Nanobody recognition of the ribonuclease VapC

The target was the ribonuclease VapC from a Flavobacteriales bacterium: MRNERVAIDTNILLYILGGDKSAHELLKGREVVASAMVRMEAMVYHGADEDHLVQVQRFLDRCALEEIHRSIQDRAVDLRLRYKLKLPDAVIAGTALHLGIPLITADKVFSKLKPEVELVLYAK

The starting nanobody, numbered sequentially along its chain, was: DVQLQESGGGLVQAGGSLRLSCAASGSTDDISVMGWWRQAPGKEREFVARITKSGSTLLADSVKGRFTISIDSAENTLALQMNRLKPEDTAVYYCFASARPAYWGQGTQVTVSS

Co-folded model of the target and the binder:
């Protein structure tokens, strides 16, 4: 139980920054992995608010940031084609699949990936 | 590339049991998940069970409590124990490995007579 690693999607990051205590508690004591895709999506969604960007960076500084290297790209392409995912979702799921770790998400679009990706579905 | 070889299919009466096996060879380090899917005549291929490298399992609702999935990681051999078989379990069962890309076996027929 020492270092349980989990991946998150962009919405989970945003819930944390918005003060969602249940989401924070779910991540407590776990090593959080964030895809570079999650970083990019978090940085563009609220555009002009500098406080948001500072908070995003502070949170990500405590995460393991996973780049979108070739093996993740290959898995993302394969997942997108087989499950008809939008590419950002496929990259996020492919990262969890590549690392062999669960993906925490509130987005039910990922539920169809249960045959390949261990999911922790968070109900907001 | 990954090669998958299924075995253990056959004909069995309803209420009986079968054990399917799948041996994986080739670039097996790339495999993140192994599992089983099945396809009945005229239907789409459907998920049955999978196991991750960490040992996490998931079974389809239709087989929970009747089927058990396991893997011998030292031999890369996946197994599906199928108990209390029903005629609706009749299908070709495919071994599946999620790697880069996904790989499938050739399938093994399971026929459950009433």
């Amino acid at each position: 139980m020492r270092n349980e690693r989990v991946a998150i999607d962009t919405n989970i990051l945003l819930y944390i920054l918005g003060g969602d205590k249940s989401a924070h508690e779910l991540l407590k004591g776990r090593e959080v992995v964030a895809s570079a895709m999650v970083r990019m999506e978090a940085m563009v969604y609220h555009g002009a608010d500098e406080d948001h960007l500072v908070q995003v960076q502070r949170f990500l500084d405590r995460c393991a940031l996973e780049e979108i290297h070739r093996s993740i790209q290959d898995r993302a392409v394969d997942l997108r084609l087989r499950y008809k995912l939008k590419l950002p979702d496929a990259v996020i799921a492919g990262t969890a699949l590549h690392l062999g770790i669960p993906l925490i998400t509130a987005d039910k679009v990922f539920s169809k990936l249960k045959p390949e990706v261990e999911l922790v579905l968070y109900a907001k | 590339d990954v090669q998958l070889q299924e075995s253990g299919g056959g004909l069995v009466q309803a209420g009986g049991s079968l054990r399917l096996s799948c041996a994986a060879s080739g670039s097996t380090d790339d495999i993140s998940v192994m599992g089983w899917w099945r396809q009945a005549p005229g239907k789409e291929r459907e998920f049955v069970a999978r196991i991750t490298k960490s040992g996490s399992t998931l079974l389809a609702d239709s087989v929970k409590g009747r089927f058990t999935i396991s893997i011998d990681s030292a031999e890369n051999t996946l197994a599906l124990q199928m108990n209390r078989l029903k005629p609706e379990d009749t299908a070709v069962y495919y071994c599946f490995a999620s790697a880069r890309p996904a790989y499938w076996g050739q399938g093994t027929q399971v026929t459950v007579s009433s």

All structures and binding outcomes described here were computed, not measured.

The first mutant combined S32P in CDR1 with R100I in CDR3. The binder's Ser32 had hydrogen-bonded to target Arg75 and the Leu97 backbone, while its Arg100 lay against Ser71, Asp74 and Arg75, forming a salt bridge with Asp74. The pair was disfavored by the calculation. Both new side chains still touched the target, but the hydrogen bonds and salt bridge were gone, suggesting that nonpolar contact could not replace them.

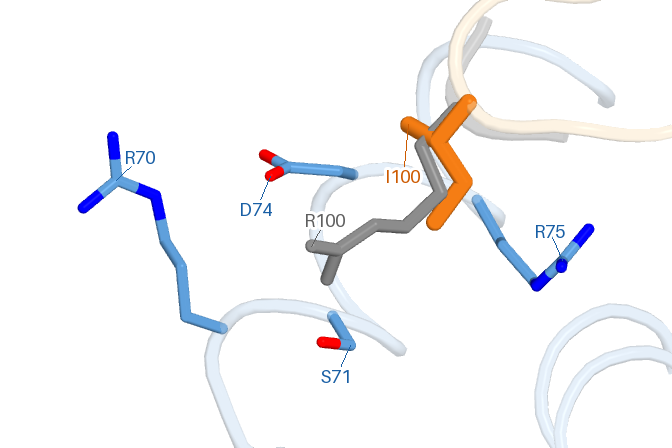
R100I beside target Ser71, Asp74 and Arg75, with the old side chain gray, the new one orange and target residues blue. Here and below, any dashes link polar atoms that lie close in one sampled model; the text counts only contacts that most of the models share.

F96Y and R100Q altered two CDR3 residues: Phe96, which rested on target Arg82 and Glu116, and the salt-bridging Arg100. This mutant scored far below the starting design. No reliable binding mode emerged, so the added hydroxyl and the lost charge could not be judged separately.

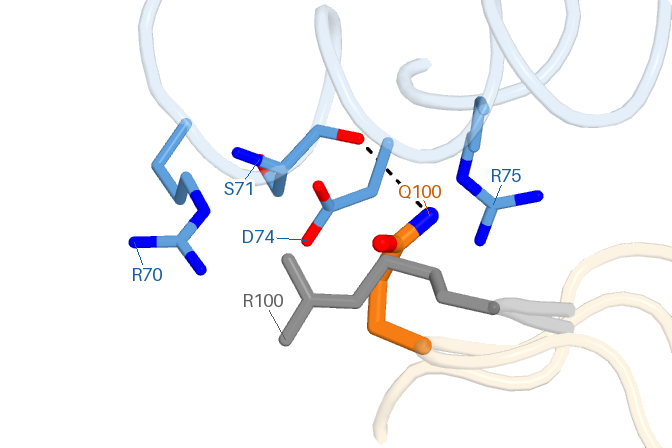
R100Q near target Ser71, Asp74 and Arg75.

In CDR2, R50N was paired with S56H. Arg50 had hydrogen-bonded to the target's Lys114 backbone and lain against Pro115, whereas Ser56 only grazed Glu118. The combination was predicted to be severely damaging, and its placement became uncertain. Asparagine may have been too short to take over from arginine.

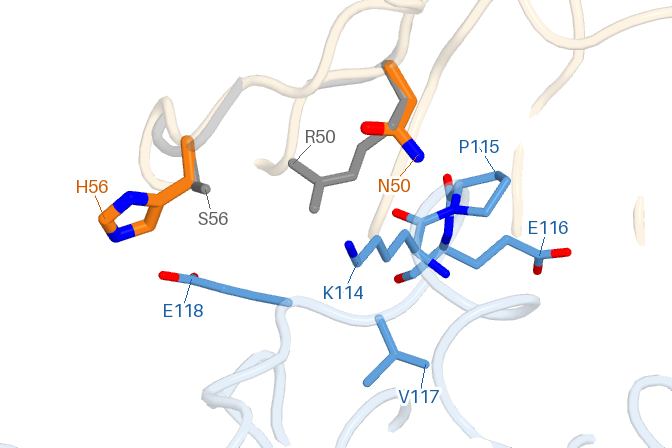
R50N and S56H laid onto the earlier pose, near target Lys114, Pro115 and Glu118.

R100I alone removed the binder's charged partner for target Asp74. It underperformed badly in silico. Isoleucine touched the same three target residues without a salt bridge, and neighboring Pro101 and Ala102 lost their contacts with target Asp78. The arginine apparently helped seat the loop, and S32P may have cushioned its loss in the first mutant.

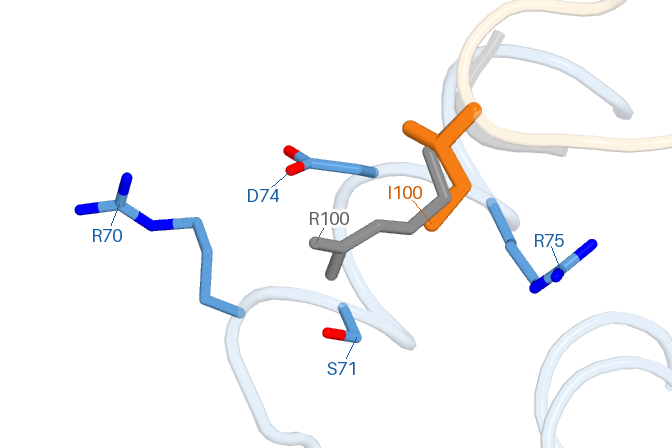
R100I against target Ser71, Asp74 and Arg75.

L58I reshaped a CDR2 leucine touching target Lys114, while S98E replaced a CDR3 serine hydrogen-bonded to target Glu116. The calculation strongly disfavored the mutant and could not place it with confidence. Repulsion between the new glutamate and Glu116 was a plausible cause.

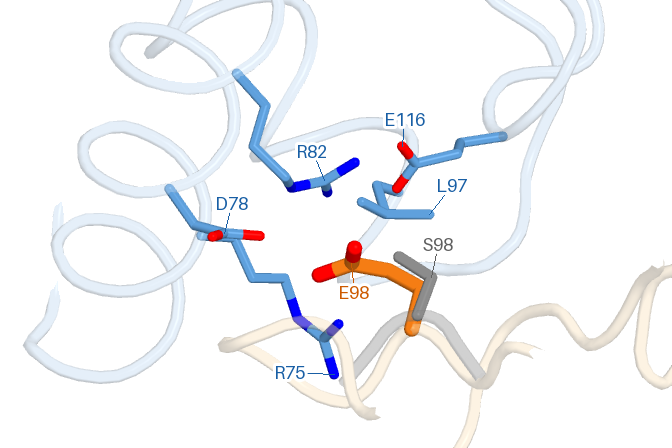
S98E laid onto the earlier pose, near target Arg82, Leu97 and Glu116.

S98I changed the same serine, together with P101R at a CDR3 proline resting on target Asp78. The result scored below the starting design. Arg101 kept the Asp78 contact and Ile98 met target Leu97 and Glu116, but isoleucine could not donate the serine's hydrogen bond, which probably contributed.

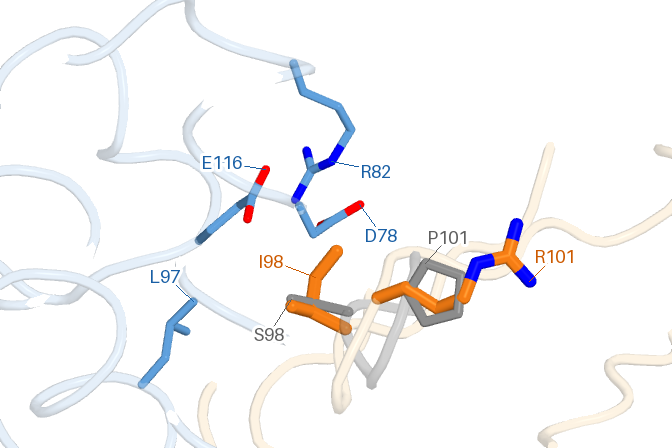
S98I and P101R with target Asp78, Leu97 and Glu116.

S98G, by itself, deleted the side chain that bonded to target Glu116. It was predicted to be damaging. Glycine merely brushed target Arg75, supporting the view that the small hydroxyl did useful work.

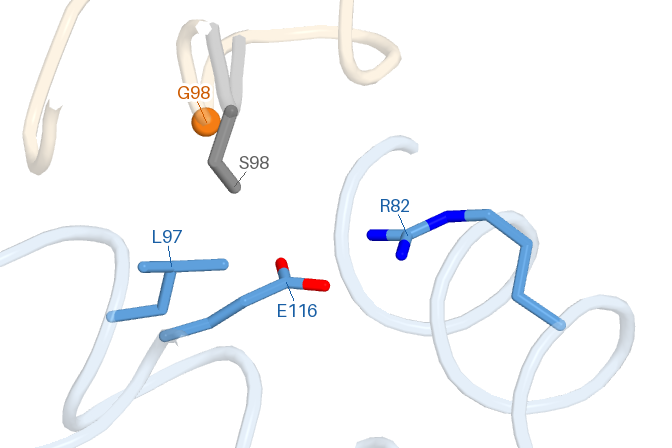
S98G near target Arg82, Leu97 and Glu116.

D30S, S32D and S54L came together. In CDR1, the Asp30 backbone and Ser32 had both bonded to target Arg75, while Ser54 in CDR2 skimmed Glu118. This mutant underperformed in silico. Asp32 gained a salt bridge to Arg75 but lost the bond to the target's Leu97 backbone, Ser30 disengaged, and Leu54 only grazed Gly100. The binder's Lys53 and Arg100 also sat close to the like-charged Arg75, so the costs probably outweighed the new bridge.

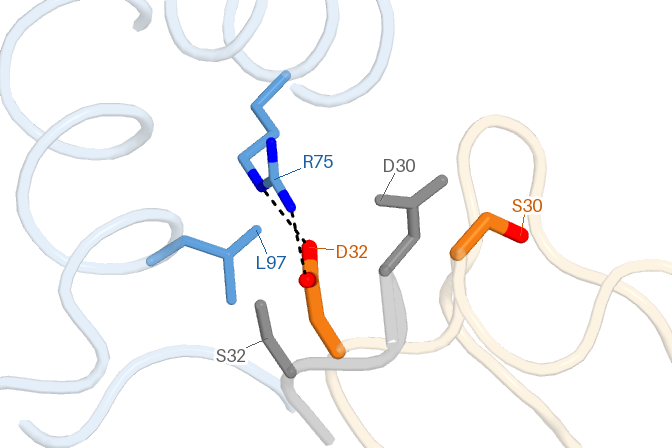
S32D and D30S beside target Arg75 and Leu97.

S54D added a negative charge where the binder's serine had lightly touched target Glu118. Predicted binding fell sharply, with no dependable pose. Repulsion from that glutamate was the likely explanation.

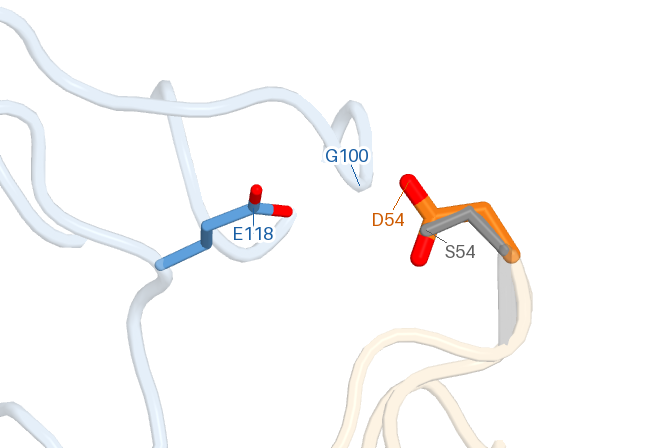
S54D laid onto the earlier pose, near target Gly100 and Glu118.

The next mutant joined S56R and T57I in CDR2 with P101R. Ser56 had grazed target Glu118, Thr57 had no lasting contact, and Pro101 rested on Asp78. It outperformed the starting design in silico and became the running best, carrying all three changes forward. Arg56 now lay against Glu118, Arg101 against Asp78, and Ile57 stayed clear. Positive charge beside two acids may have helped, although no change was isolated.

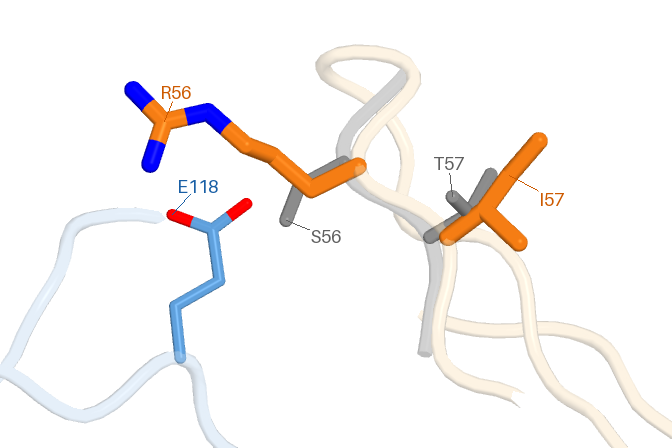
S56R and T57I near target Glu118.

D30N neutralized the binder residue whose backbone bonded to target Arg75, and R101G removed the side chain lying on Asp78. The mutant scored far below the running best. Asn30 kept the backbone bond, but Gly101 hardly reached Asp78. Lost contact, a looser loop or weaker attraction to Arg75 could each have contributed.

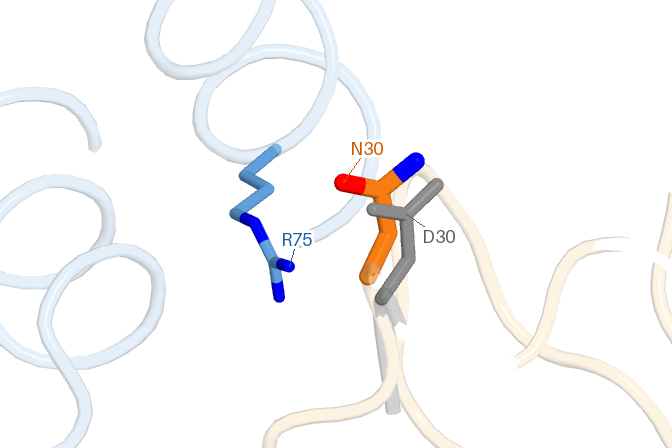
D30N beside target Arg75.

L58W enlarged the binder side chain resting on target Lys114. The change was disfavored by the calculation. Tryptophan still met Lys114, but the binder's Arg50 lost its bond to that residue's backbone and CDR1 contacts shifted, as though the ring had nudged the nanobody aside.

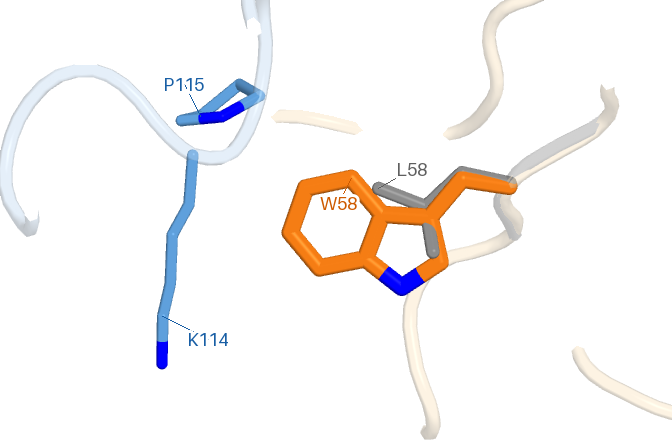
L58W with target Lys114 and Pro115, the old binder laid onto the new pose.

A102S added a hydroxyl to a CDR3 alanine that touched target Arg82 and bonded through its backbone to Asp78. It was predicted to be highly damaging. Serine gained hydrogen bonds to both residues, while the binder's Ser98 and Arg100 packed less against Glu116 and Asp74. These small shifts did not readily explain so large a loss.

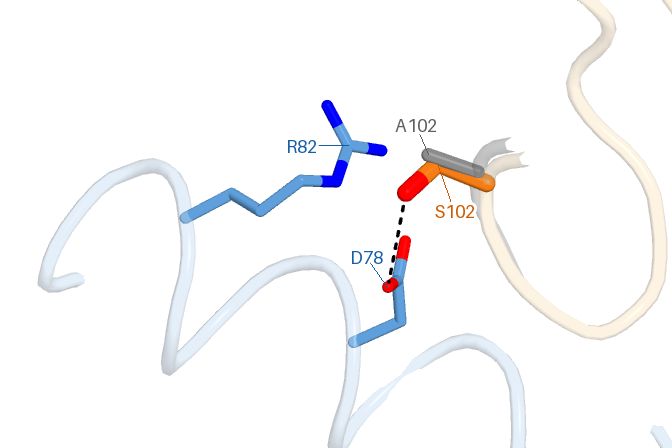
A102S with target Asp78 and Arg82.

T28V in CDR1 and T52N in CDR2 replaced two threonines without persistent target contacts. The calculation favored the pair, and both entered the running best. Val28 remained clear and Asn52 only brushed target Glu118, but the binder's Ser54 gained a hydrogen bond to the Gly100 backbone. The benefit may have been indirect, through the positioning of CDR2.

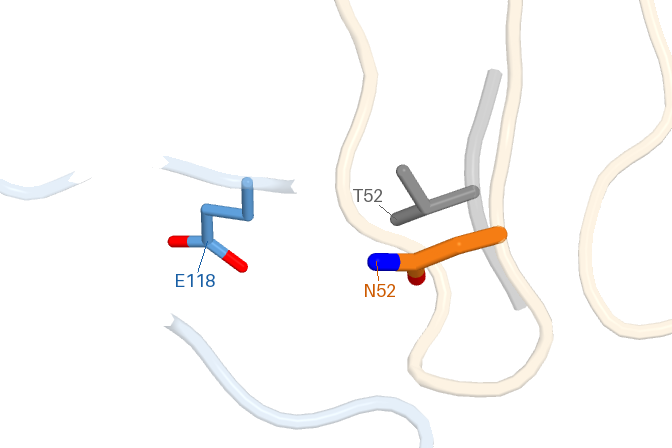
T52N near target Glu118.

S54N then replaced the serine bonded to the target's Gly100 backbone. This change was predicted to be advantageous and was kept. Asn54 bonded to the backbones of both Leu99 and Gly100. The binder's Asn52 also bonded to Gly100, its Lys53 settled against Leu99, and its Arg100 bonded to Ser71. The neutral amide seemed to suit exposed backbone near Glu118, where the similarly sized aspartate had earlier fared badly.

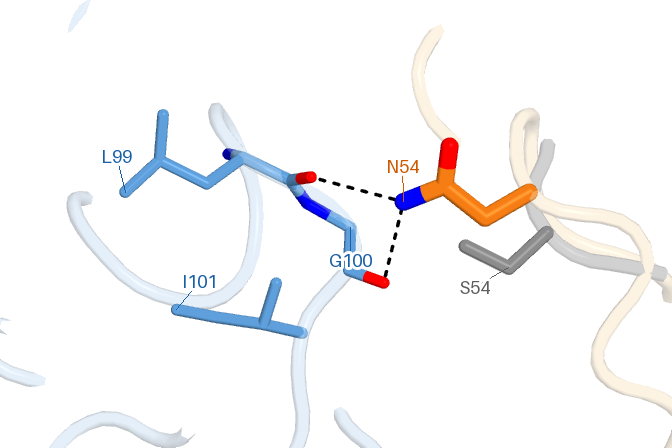
S54N with target Leu99, Gly100 and Ile101.

K53R, L58P and F96R were combined. The binder's Lys53 had bonded to the target's His98 backbone and touched Leu99, Leu58 met Lys114, and Phe96 met Glu116. The mutant underperformed drastically in silico and had no trustworthy pose. Proline may have distorted its strand, but the other changes could also have been responsible.

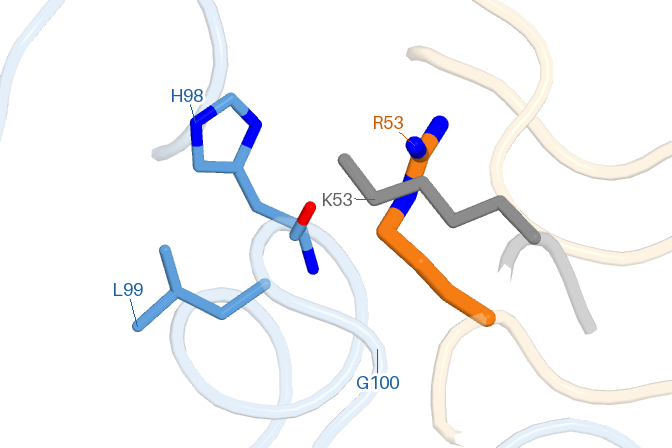
K53R laid onto the earlier pose, near target His98, Leu99 and Gly100.

Another mutant combined K53R with L58F and R101Y, altering residues that touched target His98 and Leu99, Lys114, and Asp78, respectively. It scored far below the running best. Phe58 still met Lys114, and Tyr101 bonded to Asp74 instead of resting on Asp78. Arg53 disengaged and both CDR2 asparagines lost a bond to the target backbone, suggesting that this network was easily upset.

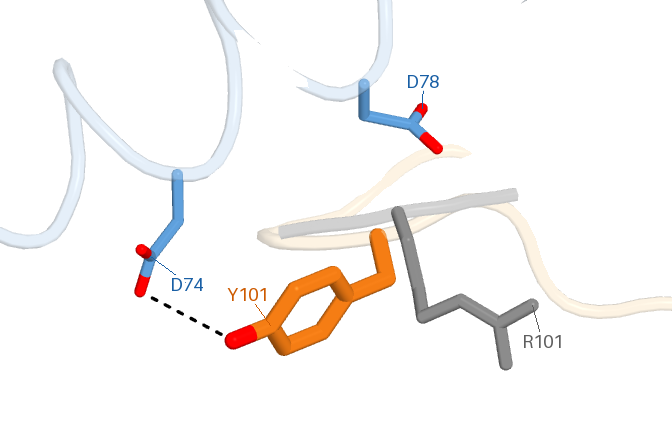
R101Y with target Asp74 and Asp78.

N54G, R56S and R101P replaced the asparagine bonded to target Leu99 and Gly100, the arginine by now salt-bridged to Glu118, and the arginine on Asp78. The set was disfavored by the calculation. Ser56 hydrogen-bonded to Glu118 and Pro101 kept the Asp78 contact, but Gly54 made none and Asn52 released Gly100. The lost backbone bonds and salt bridge probably both mattered.

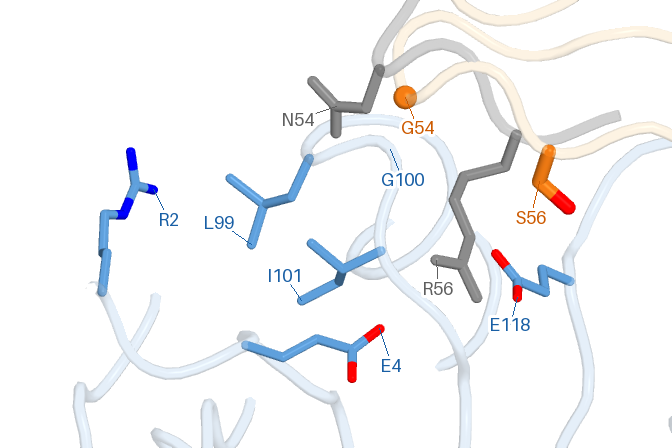
R56S and N54G near target Leu99, Gly100 and Glu118.

S98G and R100L removed the binder's hydroxyl at target Glu116 and an arginine that bonded to Ser71 and Asp74 but lay near the like-charged Arg70 and Arg75. The combination was predicted to be damaging. Gly98 scarcely touched Arg75, and Leu100 rested on Ser71 and Arg75. Any relief of repulsion apparently failed to repay the lost polar bonds.

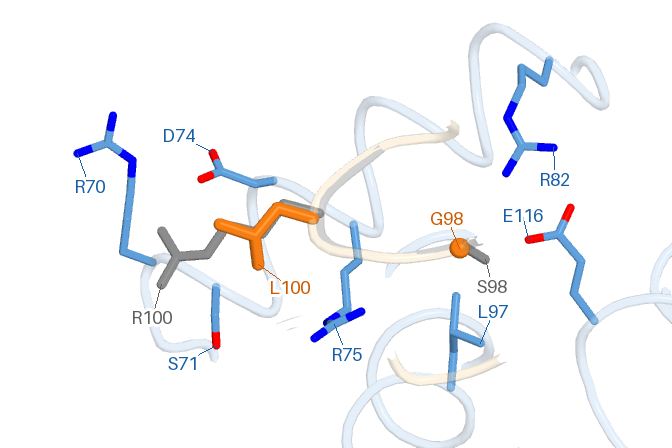
R100L and S98G near target Ser71, Asp74, Arg75 and Glu116.

The best design overall carried T28V, T52N, S54N, S56R, T57I and P101R. It scored far above the starting nanobody, with a confidently predicted interface.

Its sequence was: DVQLQESGGGLVQAGGSLRLSCAASGSVDDISVMGWWRQAPGKEREFVARINKNGRILLADSVKGRFTISIDSAENTLALQMNRLKPEDTAVYYCFASARRAYWGQGTQVTVSS

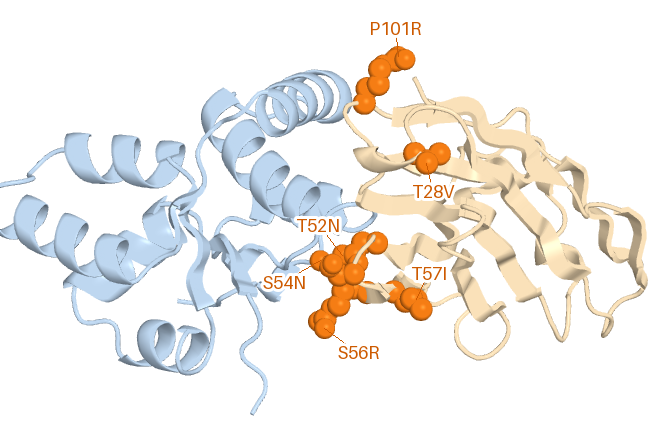
The final complex, with the target pale blue, the binder pale orange and side chains that differ from the start as orange spheres.

Along the target's helix from Ser71 to Arg82, the predictions favored a binder with Arg100 pairing with Asp74, arginine or proline at 101 against Asp78, and alanine at 102. They favored keeping the binder's Ser32 for bonds to Arg75 and Leu97, and its Ser98 for Glu116. The target backbone from His98 to Gly100 was best served by hydrogen bonds from Asn52, Lys53 and Asn54, with Arg56 meeting Glu118. Around target Lys114 and Pro115, the best design retained Arg50, Leu58 and the untested framework aromatics Trp37 and Phe47. The predictions argued against acids facing Glu116 or Glu118, nonpolar replacements at binder positions 98 and 100, a bulky ring at 58, and new hydrogen bonds gained at the expense of neighboring contacts.